User: How does a small helical binder hold on to a site where exposed strands offer greasy side chains and backbone hydrogen-bonding groups, with charged residues in the loops nearby? The target is an ASCH domain-containing protein from Pyrobaculum.

Target sequence: MVKSRSTSDVEENPPPSRRYILMSIKPRFGWEILSGRKKYELRRLAGPLVEPGDVVYLYFTKPTAAVAGRFTAGVVFVAPPSNIPQLLAELGDVGVGGEDMEYVRGARYAMLIQVREHAQCRAPVKLSDLGLRPPPSYRRLDRYMGARLDELCEPPPKPGT

Starting minibinder: MEDLTDEEFFEVIFKKLKDKPALASFFAVAYLKGELSKEEFQDIINNPEKYEEFKKKWLKEYE

The two are predicted to dock like this:
């Protein structure tokens, strides 16, 4: 399929509704997301609400120490941690277990974020190259930095395009 | 009506819907997104027709 080219159409302004999250994650859990085994990510609701359609960039902590991938948020649940086991039972085998539940122990509310459209970055992106610091858990990322990550993380082109 | 804190309001949601945590979550998320006020929650939960309409909206989103 040949796309019509226009230089004005390649502006770096993202749509107003496109929203970005930067999330720190241990590499083991990050790879479970990028492999498709982990279909939901569980977090304390200790920051902004993640919303369906948010692009969640994953900063893999040490030793990787770089953004290695992303996913698009699907359905988002908010519930007390005591309700999460019932929600998980209704969702089935989604790659969230006891180790994940330790992250939300003692929180008043947890956020359970569906992983959609996961993708590995073409190459790891260092946050220092963007003047960013790793978040303690997650935070909203401004749209210009998000668009920059879209450029830097972009997966390799498919053969034959 | 007293302005409950967000924390107090969430306690009301999850207490009233203790047997339906996914639906309680949908109310809480709608509130956090600014799509639902505390007064609207109270009106919906006390009006069977509005409650069923809200549940249909929730079911469509959760397919």
């Amino acid at each position: 399929m040949v796309k019509s080219r226009s230089t004005s159409d390649v502006e770096e302004n993202p749509p107003p509704s496109r929203r970005y999250i930067l999330m720190s994650i241990k590499p083991r859990f990050g790879w479970e997301i990028l492999s498709g085994r982990k279909k939901y990510e569980l977090r304390r609701l200790a920051g902004p609400l993640v919303e369906p359609g948010d692009v969640v960039y994953l900063y893999f902590t040490k030793p990787t120490a770089a953004v290695a991938g992303r996913f698009t948020a699907g359905v988002v649940f908010v519930a007390p941690p005591s309700n999460i086991p019932q929600l998980l039972a209704e969702l089935g085998d989604v790659g969230v277990g006891g180790e994940d539940m330790e992250y939300v122990r003692g929180a008043r509310y947890a956020m359970l974020i569906q992983v959609r459209e996961h993708a590995q970055c073409r190459a790891p992106v260092k946050l220092s190259d963007l003047g960013l610091r790793p978040p303690p858990s997650y935070r909203r990322l401004d749209r210009y930095m998000g668009a920059r990550l879209d450029e830097l993380c972009e997966p390799p082109p498919k053969p034959g395009t | 009506m007293e302005d409950l804190t967000d924390e107090e309001f969430f306690e009301v949601i999850f207490k009233k819907l203790k047997d339906k945590p996914a639906l309680a979550s949908f109310f809480a998320v709608a509130y956090l997104k600014g799509e639902l006020s505390k007064e609207e929650f109270q009106d919906i939960i006390n009006n069977p027709e509005k409650y069923e309409e809200f549940k249909k909206k929730w079911l469509k989103e959760y397919e």

Model: It has to cover nonpolar surface while giving any polar groups it buries a partner. Here, binder helix 1 faces target A79, P80, R108 and Y109. Helix 2 crosses the target strand at F77 and V78, also reaching L49, E51, Q86 and L87, while helix 4 meets V75 and F77. All structures and binding effects here are computed, and none has been tested experimentally.

User: Each round tests a substitution against the parent, the best design so far. Binder F14, in helix 1, rests against target A79, P80 and Y109. Does F14P improve binding?

Model: No, predicted binding is worse. Proline keeps only the P80 contact. It probably lacks the ring's reach and may also distort the helix.

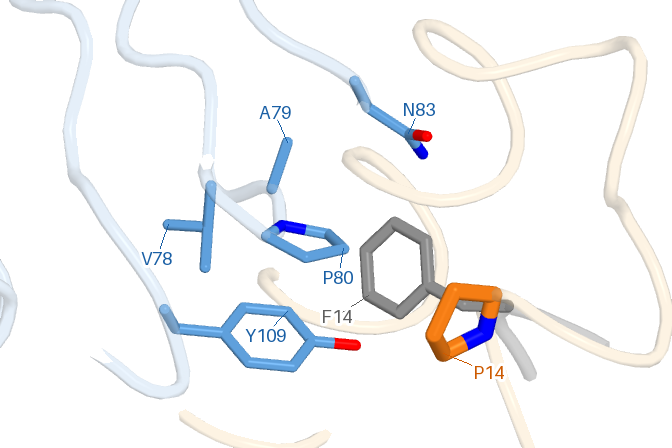
F14P beside target A79, P80 and Y109, with the old side chain gray, the new one orange and target residues blue. Each close-up shows one of several predicted models, with close polar atoms joined by dashes; a bond that most other predictions lack is treated as absent in the text.

User: Binder L32, in helix 2, touches target L49 and V78. Does L32Y outperform the parent?

Model: No, it is predicted to underperform. Tyrosine retains L49 but loses V78, which binder F10 now touches. The larger ring may fit poorly between the two target residues.

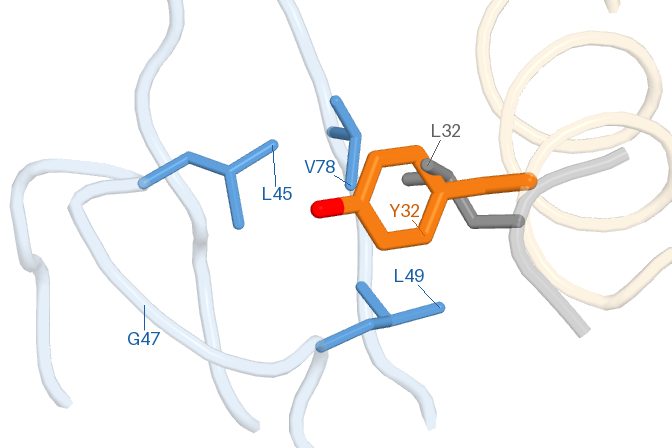
L32Y with target L49 and V78.

User: Back at binder F14, against target A79, P80 and Y109, would F14H raise or lower binding?

Model: Lower it sharply, the prediction says. Histidine keeps A79 and P80 and hydrogen-bonds to target N83 and the V78 backbone, while binder E11 gains a backbone hydrogen bond with Y109. But the ring loses Y109, and the new bonds probably cannot repay burying a smaller, more polar group.

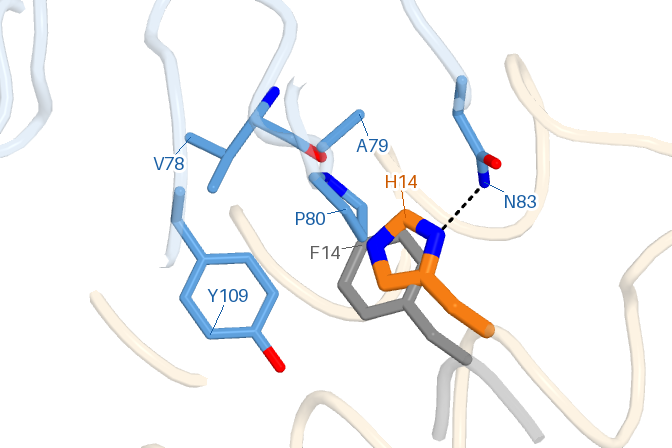
F14H with target V78, A79, P80, N83 and Y109.

User: Does F14Y, replacing the same ring, make the binder bind better?

Model: No, predicted binding stays about the same, so F14 remains. Tyrosine preserves the A79, P80 and Y109 contacts and adds a hydrogen bond to the target V78 backbone. That bond may merely offset the water its hydroxyl gives up.

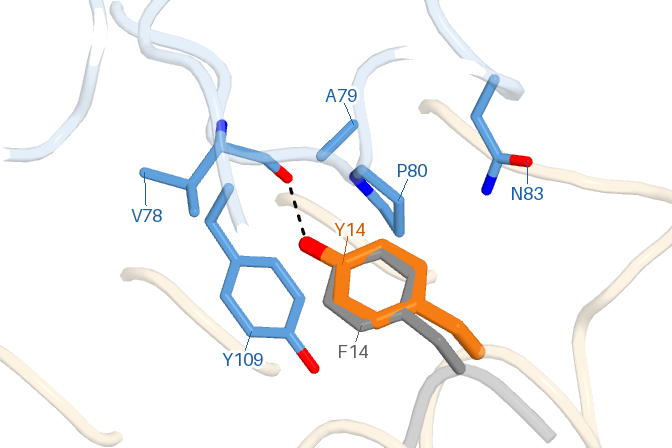
F14Y with target V78, A79, P80 and Y109.

User: Binder S25, in helix 2, touches target F77 and hydrogen-bonds to the V78 backbone. Does S25W beat the parent?

Model: No, it is predicted to fall far behind, and no reliable bound arrangement emerges. Serine lies close against the strand, where there is probably no room for an indole.

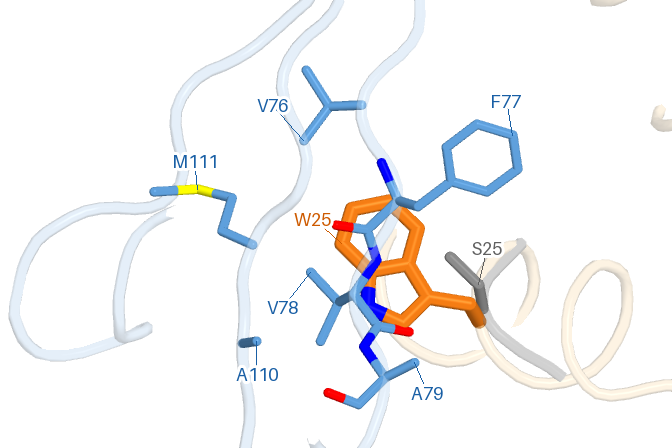
S25W laid onto the parent's pose, with target V76, F77 and V78.

User: Binder V29, a turn further along, touches target V78. Which way would V29W move binding?

Model: Steeply down, most likely. Tryptophan reaches target L49, E51, P52, V76 and V78. Binder A28 also meets V78, and binder K33 forms a salt bridge with E51. The added contacts do not explain the drop, though the bulk may strain the fit.

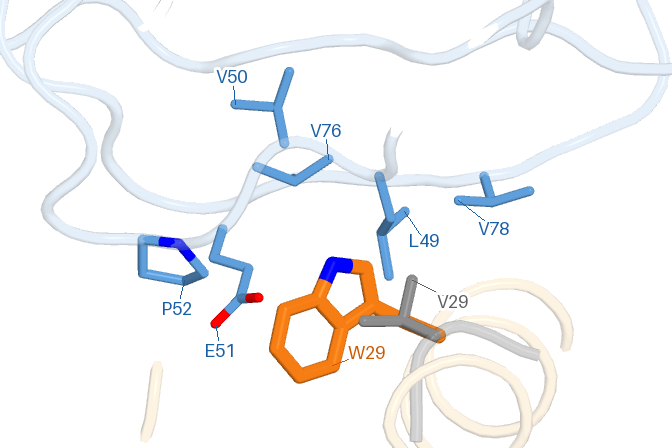
V29W with target L49, E51, P52, V76 and V78.

User: Does F14V, replacing the ring that spans target A79, P80 and Y109, improve binding?

Model: No, the model has it binding worse. Valine touches only P80, so being nonpolar seems insufficient without the ring's reach.

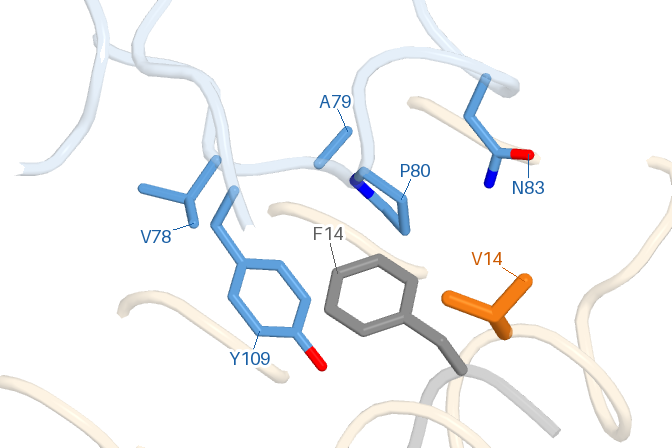
F14V with target A79, P80 and Y109.

User: Does F14L, at that same spot, outperform the parent?

Model: No, it is predicted to underperform badly, and its placement on the target is uncertain. Since only tyrosine matches phenylalanine, this patch appears to favor a flat, six-membered aromatic ring. Why leucine fares worse than valine is unclear.

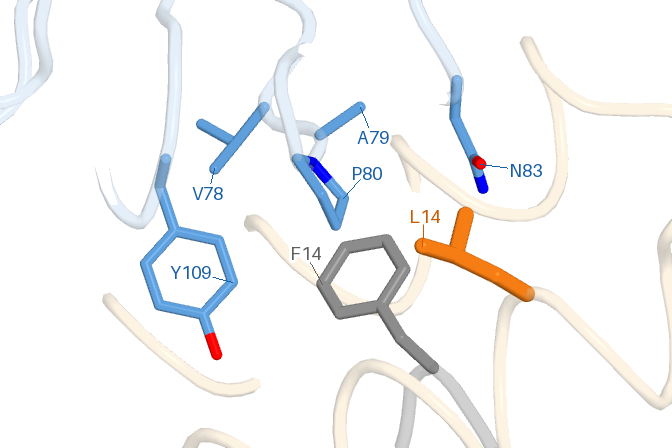
F14L with target A79, P80 and Y109.

User: Binder K33, in helix 2, lies against target L49 and E51. Would K33P raise or lower binding?

Model: It is expected to lower it greatly. Proline makes no lasting contact with the target, and binder Y62 loses target V75. Losing lysine's long chain and positive charge near E51 probably hurts, and proline may disrupt the helix too.

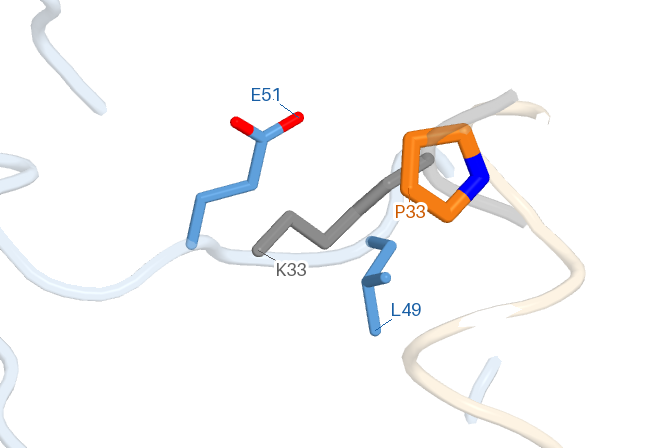
K33P with target L49 and E51.

User: Binder Y62, in helix 4, covers target V75 and F77. Does Y62I bind better?

Model: No, predicted binding is about level, and Y62 stays. Isoleucine keeps F77 but gives up V75, suggesting some latitude in the shape of this side chain.

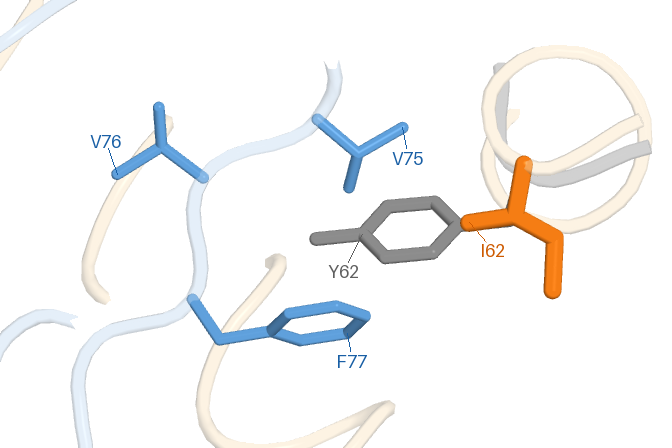
Y62I with target V75, V76 and F77.

User: Its neighbor, binder E61, has no persistent contact with the target. Does E61S outperform the parent?

Model: No, it underperforms in the prediction. Serine only grazes target V75, which does not account for the decline. It may support the helix less well than glutamate.

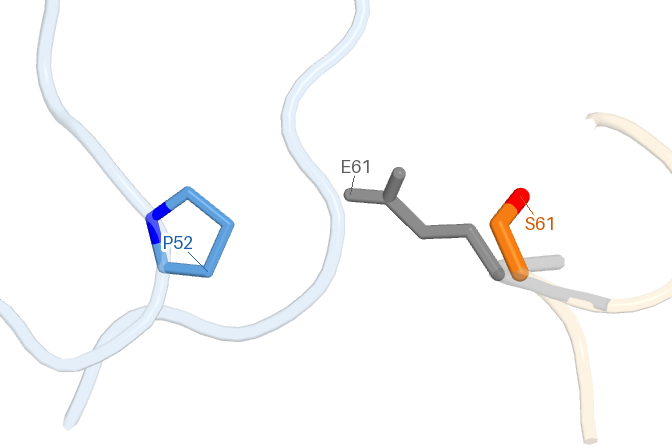
E61S with target P52.

User: Returning to binder K33, beside target L49 and E51, would K33F help or hurt binding?

Model: It is predicted to hurt a great deal, leaving no dependable model of the complex. Phenylalanine suits a helix better than proline, yet both fare poorly. This suggests that lysine's flexibility and charge matter beside the acidic E51.

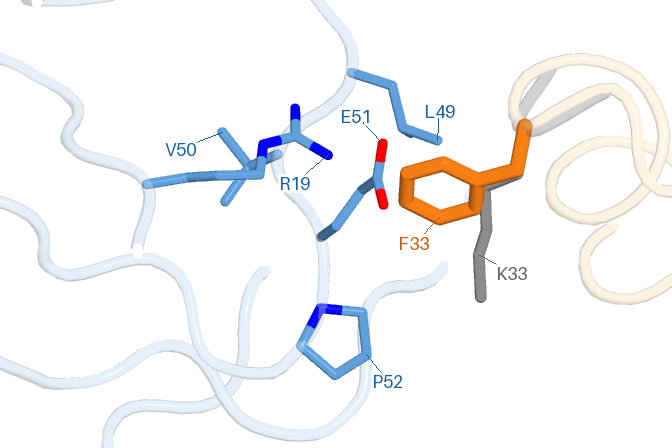
K33F laid onto the parent's pose, with target L49 and E51.

User: Binder E11, in helix 1, only brushes target Y109. Does E11D improve binding?

Model: Yes, predicted binding goes up, and this variant becomes the parent. Aspartate forms a salt bridge with target R108 and hydrogen-bonds with Y109, including through backbone. Binder F10 also gains a backbone hydrogen bond with Y109. The charge is unchanged, so the shorter chain probably places the carboxylate better against this loop.

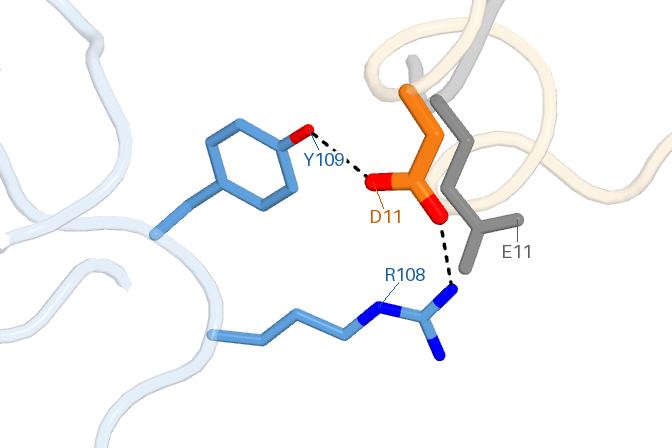
E11D with target R108 and Y109.

User: Binder S25 sits against target F77 and bonds to the V78 backbone. Does S25N outperform the new parent?

Model: No, it is predicted to do far worse, with no trustworthy binding position. Asparagine can hydrogen-bond, but like tryptophan it is larger than serine. Space against the strand seems the likely limit.

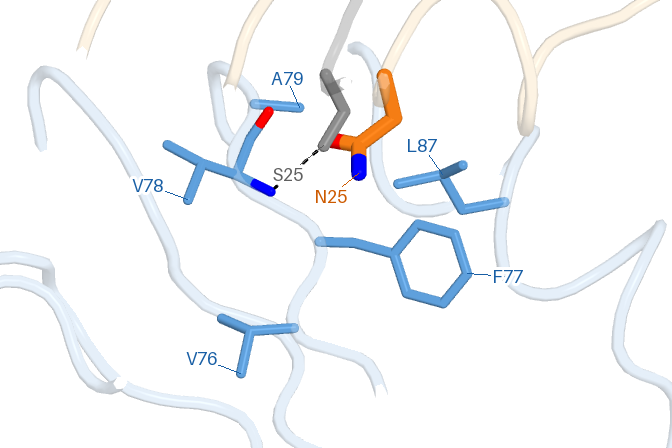
S25N with target F77, V78 and A79.

User: Binder F10, in helix 1, leans on target Y109 and shares a backbone hydrogen bond with it. Would F10V raise or lower binding?

Model: Lower it considerably, by the prediction. Valine still touches Y109, but the hydrogen bond disappears. A short side chain that branches next to the backbone may fill the space poorly, and it is less suited to a helix.

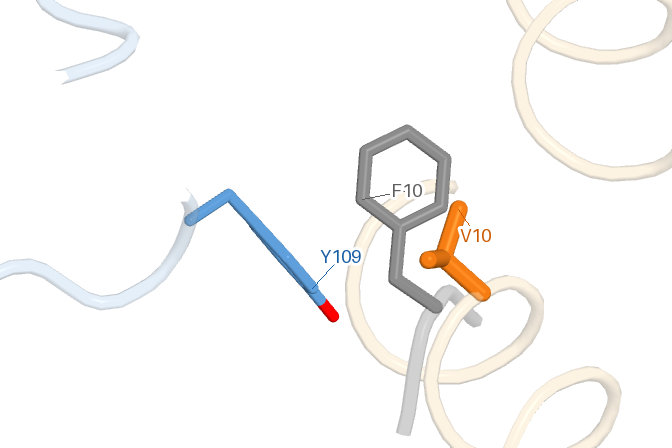
F10V with target Y109.

User: Does F10L, replacing the same ring against target Y109, bind better?

Model: Yes, predicted binding improves, so the parent now carries F10L along with E11D. Leucine keeps both the contact and the backbone hydrogen bond with Y109, and binder L32 picks up target V78, a contact missing from the previous parent's model. Longer than valine and more pliable than phenylalanine, leucine may let the helices settle more snugly.

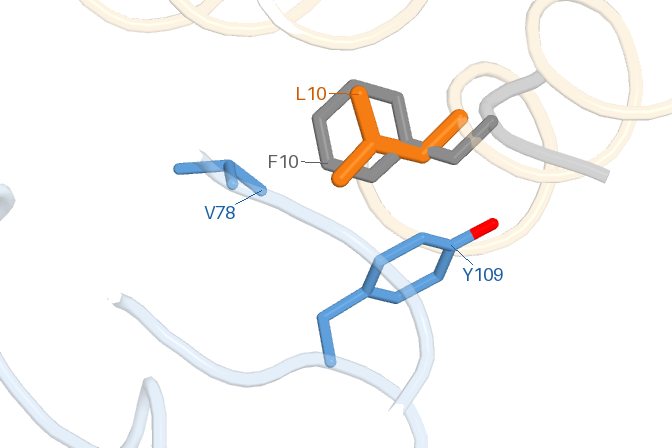
F10L with target V78 and Y109.

User: Binder S37 is in a loop and makes no sustained contact with the target. Does S37T outperform the parent?

Model: No, they are predicted to perform alike, and S37 stays. Threonine does not engage the target either, so its extra methyl probably has little to act on.

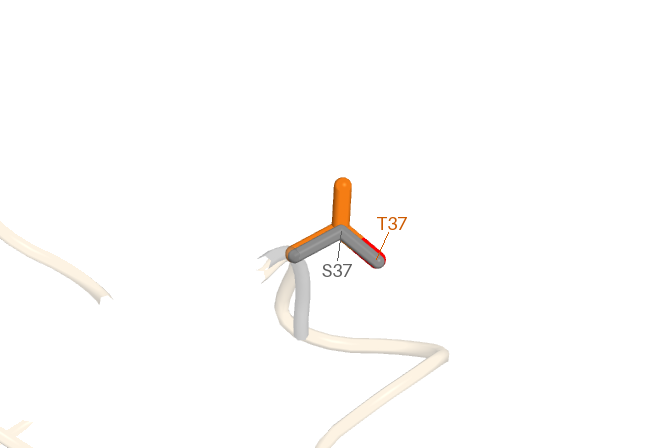
S37T, with no target residue close enough to draw.

User: Binder L10 now has the contact and backbone hydrogen bond with target Y109. Which way would L10S move binding?

Model: Far down, most likely. Serine keeps both interactions, but elsewhere binder P21 loses target L87, A28 loses V78, and L32 loses L49. Nonpolar bulk at position 10 seems to help seat helix 2, which would also fit valine's poor showing.

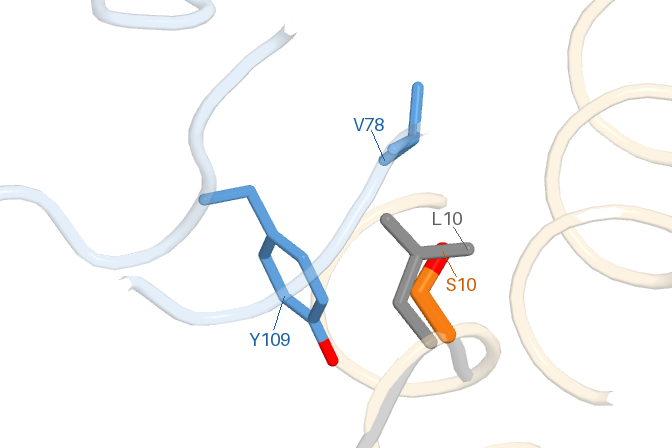
L10S with target V78 and Y109.

User: Binder K16, in helix 1, has no stable contact with the target. Does K16L improve binding?

Model: No, predicted binding stays about the same, and K16 is kept. Leucine does not engage the target either, so its greasy surface probably adds nothing. Binder A28 loses target V78 without evident cost.

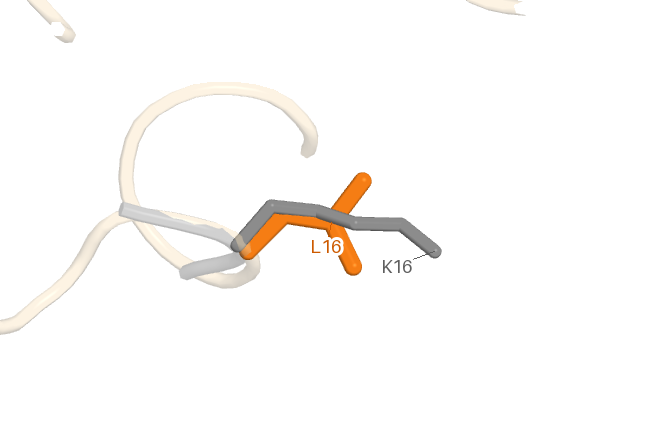
K16L, with no target residue close enough to draw.

User: Which design comes out best overall?

Model: The one carrying E11D and F10L. It is predicted to bind far better than the starting design, and its interface is modeled with confidence.

Final sequence: MEDLTDEEFLDVIFKKLKDKPALASFFAVAYLKGELSKEEFQDIINNPEKYEEFKKKWLKEYE

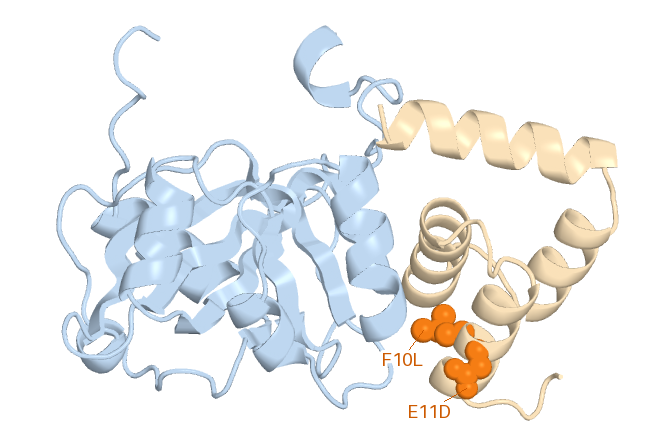
The whole final complex, with the target pale blue, the binder pale orange and the changed side chains, L10 and D11, as orange spheres.

User: So what does this target want from a binder?

Model: On helix 1, the predictions favor acidic E7 and D11 against target R108, with the short aspartate also bonding to Y109. They favor leucine at binder position 10, beside Y109, and phenylalanine or tyrosine at 14, across target A79, P80 and Y109.

On helix 2, they favor a small serine at 25 bonding to the target V78 backbone, modest nonpolar side chains at 29 and 32 around V78 and L49, and lysine at 33 beside E51. Binder P21 meets target N83, Q86 and L87, and A28 meets V78, though neither was varied. On helix 4, tyrosine or isoleucine at 62 can cover target F77, and glutamate is favored over serine at 61.

The predictions argue against enlarging binder positions 25, 29 or 32, putting valine or serine at 10, giving up the six-membered ring at 14, or placing proline or phenylalanine at 33. Extra contacts and hydrogen bonds alone do not ensure better predicted binding, and the side chain's size and shape must also appear to suit the space.